# Side-chain replacements in a minibinder for the mitochondrial 10 kDa heat shock protein

Target sequence: MAAVKRFRPLLDRVLVQRLSPETKTKSGLVIPEKAQEKVNEAKVVAVGAGGRNKGGEVVPVSVTIGDTVLVPEYGGTKLKFDDEDYVLLRDGDILGTFNS

Starting binder sequence: SDEDDDALAKKIVKKQLKRVKKIKVNEARLIKIIKTAIKLAKNGDEVQAEATYDQFESAMKYIFKKEYGKVSDDEEEELAEFREIVLSQ

The two are predicted to dock like this:
């Protein structure tokens, strides 16, 4: 089993893998540099059970494994599993989800 | 005041999200970004205020491009108008 599949984020944490900085098609189409540098698409690889609200209730994370999400370029904790780079974020840091 | 900053941030974000139909957006996070930009602008930290607004603007442009294939002139103009409002705080 790959090491990343054994990682379980705690609380409201979400593990994502950013799409390559070379997110271009086979045709070589270039993504606008400014948009690519400030926000990125990422794939949700693992999710925590959810954070707790002020009343002690578990609030599930807003995303599911396999979702494509929009995340900021900055922030999170960089993790590496089997020479692959991942980012551990809080659910609240995710900017949005694309229906996929 | 903090309440006034929150109200302005909510107004800006909600106006932009009216244009978003398919993509699920984290409204609370976007409101926090704008509130942060407003507070930085009021504190005289114009460089960081602009950088913070750039994050919001880049996110919205990315969302519009993803949903519609492009960013319309109206969307560009409105984001620029809100930039001036936020940075002039």
């Amino acid at each position: 089993m790959a090491a990343v599949k054994r990682f379980r984020p705690l609380l409201d944490r979400v593990l994502v893998q950013r799409l390559s900085p070379e997110t271009k098609t086979k045709s070589g189409l270039v993504i606008p540099e400014k948009a690519q540098e400030k926000v990125n698409e990422a794939k949700v690889v693992a999710v925590g059970a959810g954070g707790r609200n002020k009343g002690g209730e578990v609030v599930p994370v807003s995303v599911t494994i396999g979702d494509t999400v929009l995340v900021p370029e900055y922030g999170g904790t960089k993790l590496k599993f089997d020479d692959e780079d991942y980012v551990l974020l809080r659910d609240g840091d995710i900017l949005g989800t694309f229906n996929s | 005041s903090d309440e006034d900053d929150d109200a302005l941030a909510k107004k800006i974000v909600k106006k932009q999200l009216k244009r978003v139909k398919k993509i699920k957006v984290n409204e609370a996070r976007l409101i926090k970004i704008i509130k942060t930009a407003i507070k930085l602008a009021k504190n005289g930290d114009e460089v960081q205020a602009e950088a913070t607004y750039d994050q919001f603007e880049s996110a919205m442009k990315y969302i519009f491009k993803k949903e519609y294939g492009k960013v319309s002139d109206d969307e560009e103009e409105e984001l620029a108008e809100f930039r001036e409002i936020v940075l002039s705080q």

All structures here are computed, and each reported effect reflects a model's assessment of the interface rather than a measurement.

## R29K and A59R

Binder R29 grazes target G92 through L95, and A59 brushes target V39, L70 and L95. What do R29K and A59R do?

Prediction: Affinity is expected to stay about level, and the parent sequence is kept. The binder docks differently, with K29 hydrogen-bonding to target T64 and forming a salt bridge with D67. R59 meets target P60 and bonds to the V61 backbone, so this appears to be an alternative fit of similar quality.

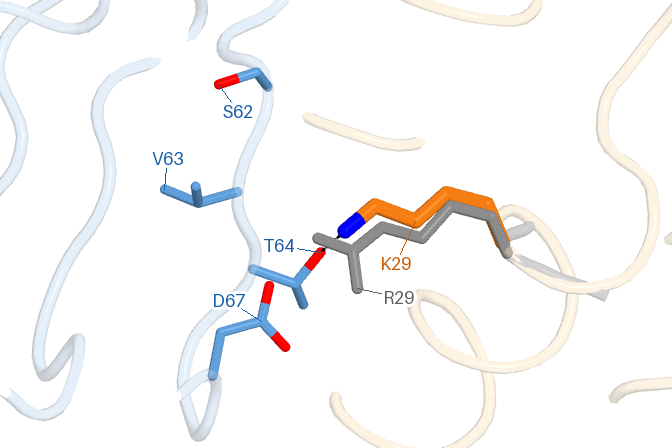
R29K near target S62, T64 and D67, with the old binder laid onto the new pose (old side chain gray, new orange, target residues blue). The close-ups each come from a single predicted structure, whose polar contacts are dashed; the description keeps to bonds found in a majority of the models.

## N26Q, R29Y and Y62W

Binder N26 bonds to the backbone of target I94 and L95, and R29 skims that stretch. Y62 lies against target V39, L70 and F98 and hydrogen-bonds to E41. How do N26Q, R29Y and Y62W fare?

Prediction: They are predicted to destabilize the complex, and no reliable binding mode emerges. Tryptophan lacks the hydroxyl that can bond to target E41, though any of the replacements could be responsible.

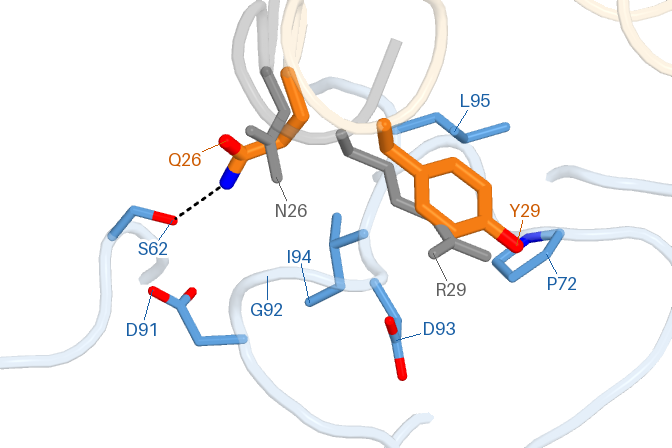
N26Q and R29Y near target S62 and D91 through L95.

## R29K, S58V and F82V

Binder S58 rests against target K38, R29 lightly meets the target, and F82 makes no lasting contact. What follows from R29K, S58V and F82V?

Prediction: Predicted affinity falls, and the binder's placement becomes uncertain. Shrinking F82 might weaken the binder's own fold, but its effect is not isolated.

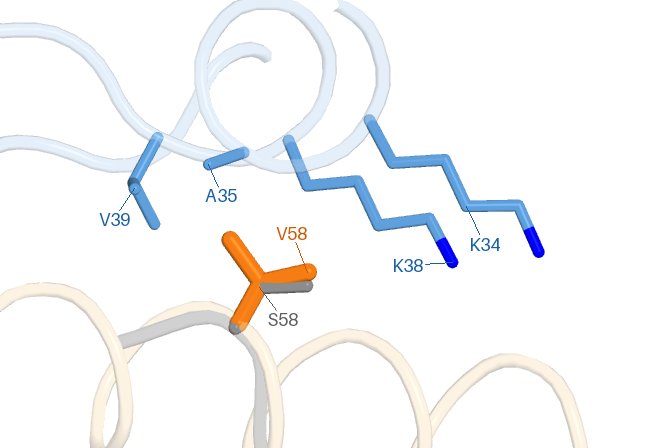
S58V near target K38 and V39, with the candidate laid onto the earlier pose.

## I23L, I31L and A59V

Binder I23 contacts target F98, I31 has no steady partner, and A59 grazes target V39, L70 and L95. What happens with I23L, I31L and A59V?

Prediction: The result is a large predicted loss, with no dependable docking. Even conservative replacements change shape, and a branched valine may crowd the hydrophobic patch.

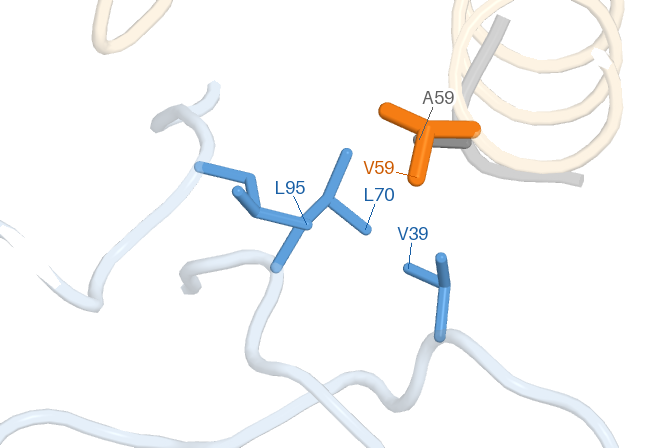
A59V near target V39, L70 and L95.

## I33L, A59V and K65V

Binder I33 and A59 both brush target L95, while K65 has no persistent contact. How does a candidate with I33L, A59V and K65V compare?

Prediction: It is expected to reduce affinity and has no clear placement. A59V recurs here, making it a suspect without establishing it as the cause.

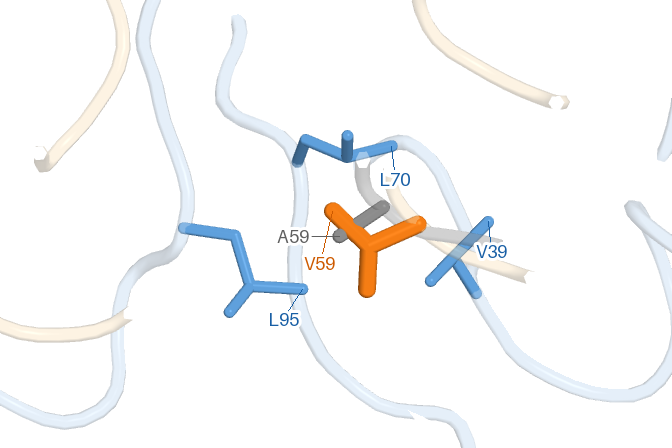
A59V beside target V39, L70 and L95.

## V25F

Binder V25, in the loop after the first helix, only skims target L95 and G96. What does V25F do?

Prediction: It is predicted to stabilize the complex and joins the parent sequence. The ring lightly reaches target L70 as well. Binder K21 and K22 gain backbone hydrogen bonds with target N99, and I23 meets target L70, while Y62 leaves target F98. The larger side chain probably helps seat the loop along the target's final strand.

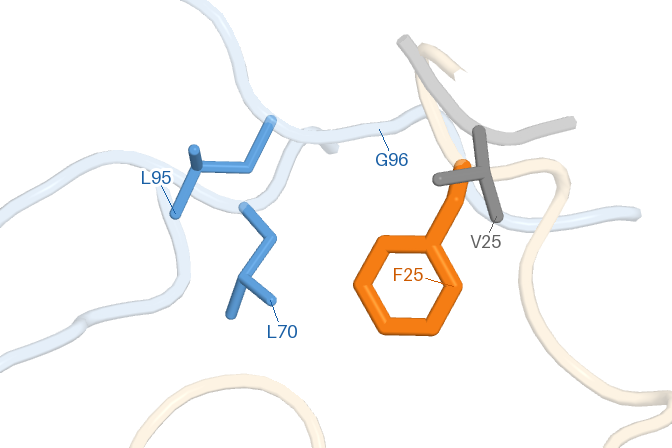
V25F near target L70, L95 and G96.

## L30M and I33M

Binder L30 and I33, on the second helix, each graze target L95. What is the effect of L30M with I33M?

Prediction: The pair is predicted to be harmful. Neither methionine engages target L95 more closely. Binder Y62 regains target F98, but the bonds to N99 and binder I23's contact with target L70 disappear, suggesting a less well seated loop.

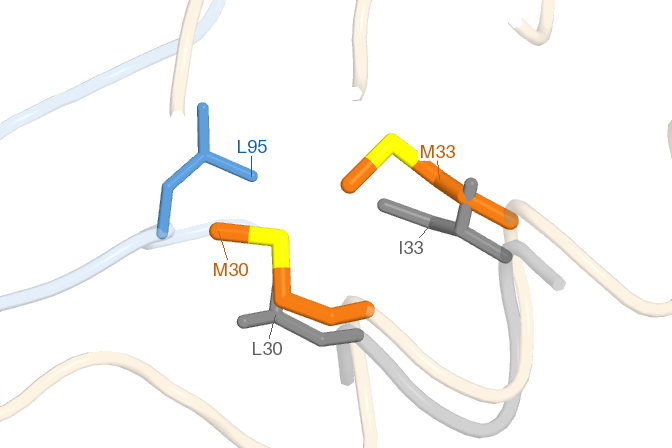
I33M and L30M beside target L95.

## L30M

Binder L30 has just that faint contact with target L95. What about L30M alone?

Prediction: Again, predicted affinity falls. M30 remains peripheral, and the same contacts are gained and lost elsewhere. L30M is therefore enough to cause that rearrangement, perhaps through packing within the binder.

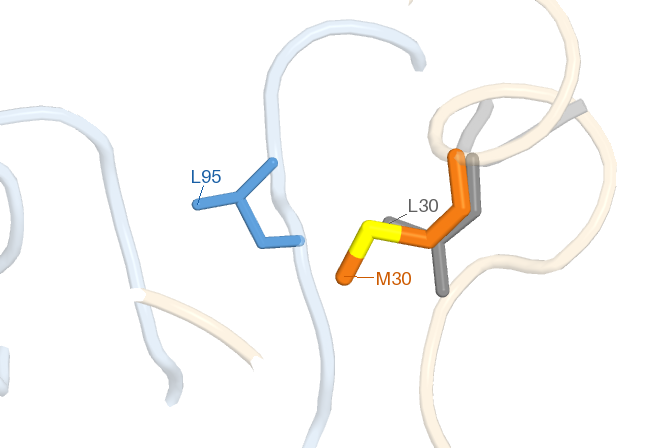
L30M beside target L95.

## K21D, S58N and A59I

Binder K21 makes a backbone hydrogen bond with target N99, S58 touches target K38, and A59 borders the hydrophobic patch. How do K21D, S58N and A59I fare?

Prediction: This candidate is expected to reduce affinity sharply, and its docking is unresolved. Branching at binder position 59 may be unwelcome, although the charge reversal or S58N could also matter.

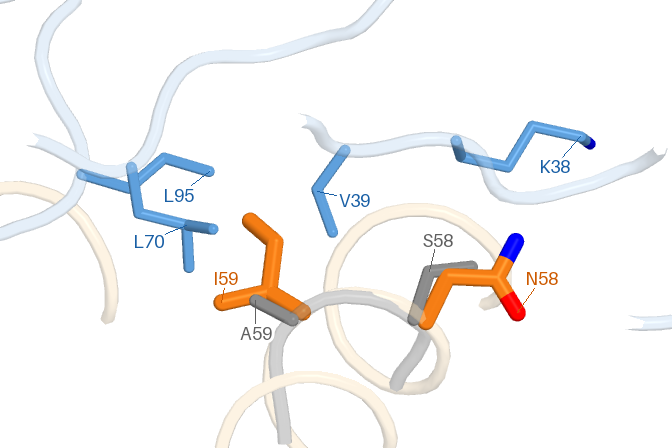
S58N and A59I near target K38, V39, L70 and L95, laid onto the earlier pose.

## L30M, I63L and K65R

Binder L30 skims target L95, I63 sits against target L70 and F98, and K65 just reaches target E37. What do L30M, I63L and K65R bring?

Prediction: They give a predicted gain, and all enter the parent sequence. R65 forms a salt bridge with target E37, L63 retains target F98, and M30 stays peripheral. Binder F25 settles onto target G96, T97 and F98. These additions plausibly outweigh losing the N99 bonds and binder I23's contact with target L70. Since L30M alone is unfavorable, its partners probably supply the benefit.

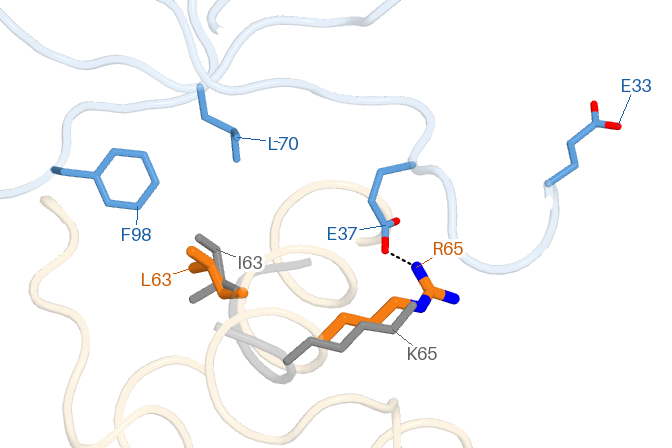
I63L and K65R near target E37, L70 and F98.

## I23L and R29K

Binder I23 contacts target F98. R29 now touches target L95, forms a salt bridge with D91, and hydrogen-bonds to S62 and the backbone of D91, G92 and I94. What follows from I23L and R29K?

Prediction: Predicted affinity rises, and both replacements are carried forward. K29 keeps the bonds to target S62 and D91 while lying along I94, L95 and G96. L23 only brushes target F98 and N99, and binder N26 gains target S100. Lysine's slimmer chain may fit better, but the replacements' contributions cannot be separated.

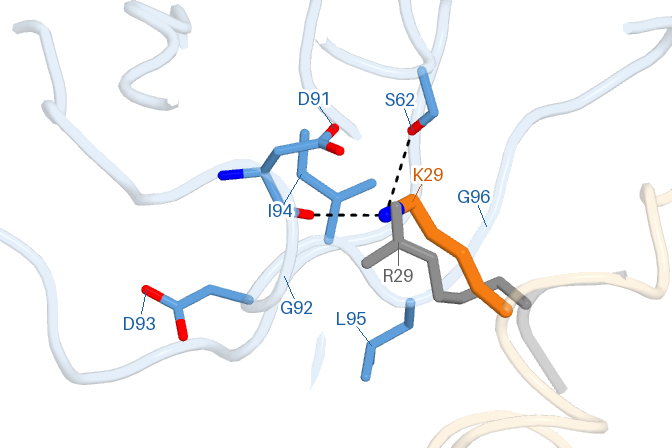
R29K near target S62, D91 and I94 through G96.

## S58V, Y62F and R65Y

Binder S58 grazes target K38 and V39. Y62 covers target E37, V39 and L70 and hydrogen-bonds to E41, while R65 pairs with target E37. How do S58V, Y62F and R65Y compare?

Prediction: They are predicted to destabilize the complex strongly. V58 presses closer to target K38 and V39, and Y65 meets target P32 and A35. However, the E41 hydrogen bond and E37 salt bridge vanish, as does binder N26's contact with target S100. Nonpolar contact seems a poor substitute for polar partners beside these glutamates.

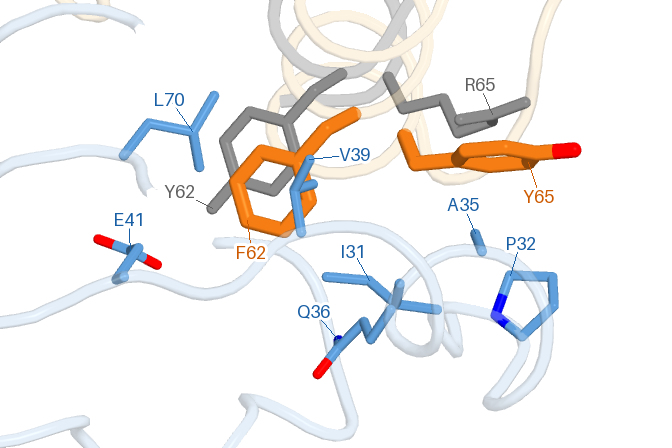
Y62F and R65Y near target P32, A35, V39, E41 and L70.

## L23N, N26L and K29R

Binder L23 skims target F98 and N99, N26 pairs its backbone with target T97 and touches S100, and K29 engages target S62 and D91. What do L23N, N26L and K29R do?

Prediction: Predicted affinity falls steeply. The binder shifts, putting N23 on target T97 and L26 on target L95. R29 retains target S62 and D91, but the backbone pairing with T97 is lost, and binder F25 leaves target L70 and F98 for S62. Displacement of the loop is a likely cause.

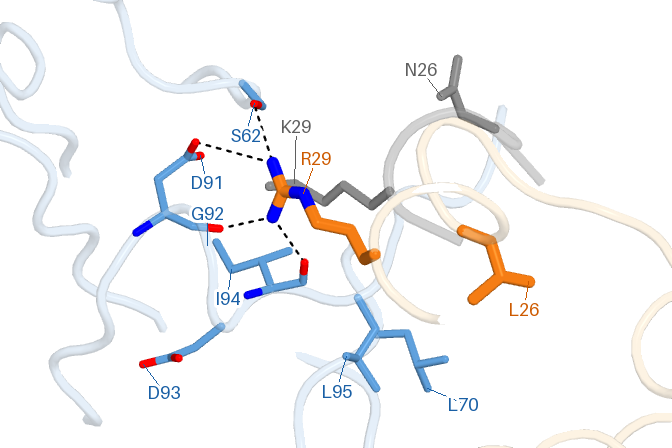
K29R and N26L near target S62, L70, D91 and L95.

## K24Y, K29N and R65T

Binder K24 pairs its backbone with target N99, while K29 and R65 form salt bridges with target D91 and E37, respectively. What happens with K24Y, K29N and R65T?

Prediction: A large predicted loss follows, with no trustworthy placement. Removing positive charges that face acidic target residues probably contributes.

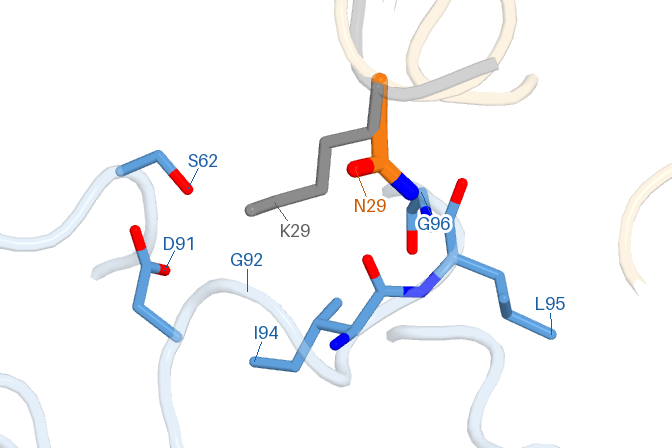
K29N near target S62, D91 and L95, laid onto the earlier pose.

## K29Y

Binder K29 runs along target I94 through G96 and bonds to S62 and D91. What does K29Y do alone?

Prediction: It is predicted to be very harmful, leaving the docking undefined. A bulky, neutral ring cannot form the salt bridge and may not fit the space.

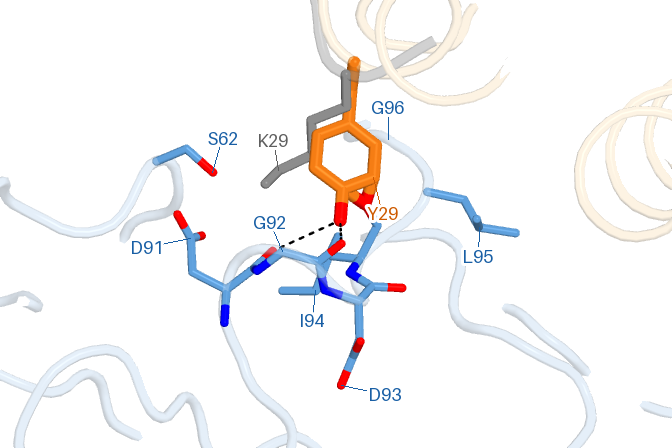
K29Y near target S62, D91 and I94 through G96.

## F25D

Binder F25 nestles against target L70, G96, T97 and F98. What is the effect of F25D?

Prediction: It is expected to reduce affinity greatly, and no convincing complex forms. Aspartate presumably gives up the ring's packing and places a charge against a largely nonpolar surface.

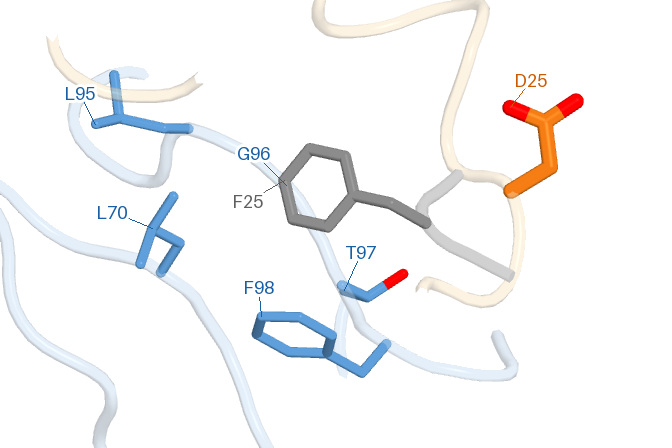
F25D near target L70 and G96 through F98, laid onto the earlier pose.

## K29S and L63W

Binder K29 bonds to target S62 and D91, and L63 leans on target F98. How do K29S and L63W fare?

Prediction: Predicted affinity drops sharply, and the placement is uncertain. Serine lacks lysine's reach and charge, while tryptophan may crowd target F98. Either could account for the loss.

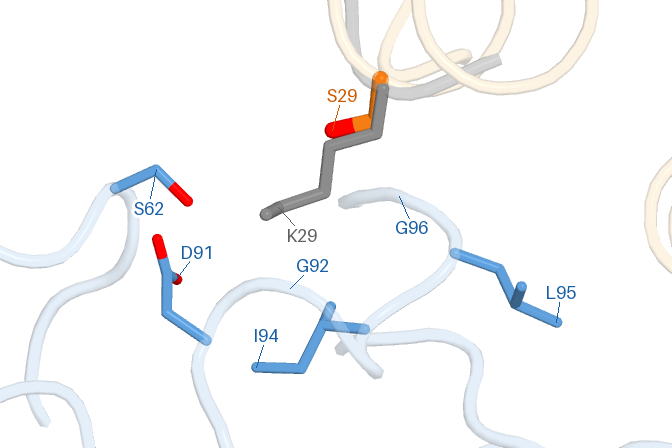
K29S near target S62, D91 and L95, laid onto the earlier pose.

## K24I and M30L

Binder K24 lies against target N99 and bonds to its backbone, while M30 grazes target L95. What follows from K24I and M30L?

Prediction: The candidate shows a large predicted loss and no reliable docking. Isoleucine could in principle keep the backbone bond, and leucine is tolerated at position 30 in earlier parent sequences, so the contacts leave this result unexplained.

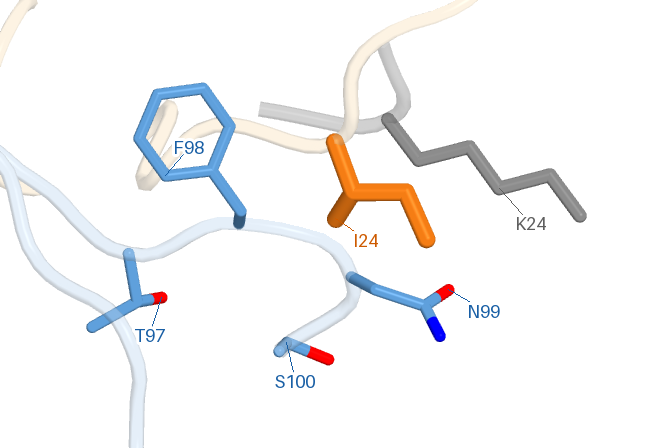
K24I near target T97 through S100, laid onto the earlier pose.

## What the target wants from a binder

The best design carries I23L, V25F, R29K, L30M, I63L and K65R. It has a confidently modelled interface and far higher predicted affinity than the starting binder.

Final binder sequence: SDEDDDALAKKIVKKQLKRVKKLKFNEAKMIKIIKTAIKLAKNGDEVQAEATYDQFESAMKYLFRKEYGKVSDDEEEELAEFREIVLSQ

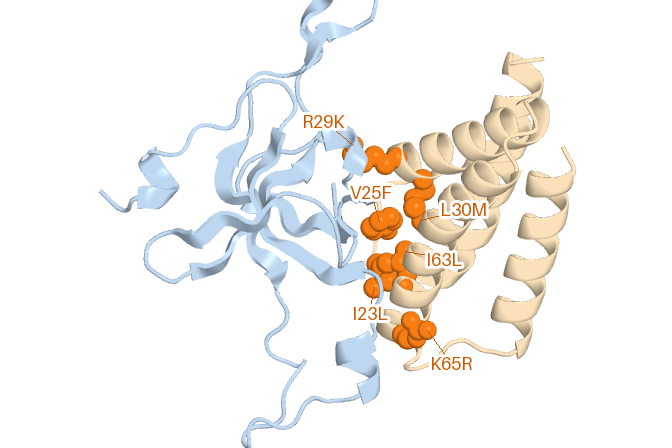
The final complex, with the target pale blue, the binder pale orange and side chains that differ from the start as orange spheres.

The predictions favor a binder loop that follows the target's final strand, with K24 and N26 making backbone bonds to target N99 and T97. Between them, position 25 does best with phenylalanine against target L70 and F98. Binder I33 and L63 add hydrophobic contact with target L95 and F98, respectively.

Around this patch, the predictions favor long, positive side chains facing acidic ones: binder K29 with target D91, R65 with target E37, and K66 with target E41. Binder Y62 supplies both a ring for target V39 and L70 and a hydroxyl for E41.

The clearest things to avoid are aspartate at binder position 25 and tyrosine at 29, each predicted to be very harmful alone. Branched residues at 59, short neutral ones at 29, and losing Y62's hydroxyl or R65's charge also look unfavorable, though that evidence comes only from combined replacements.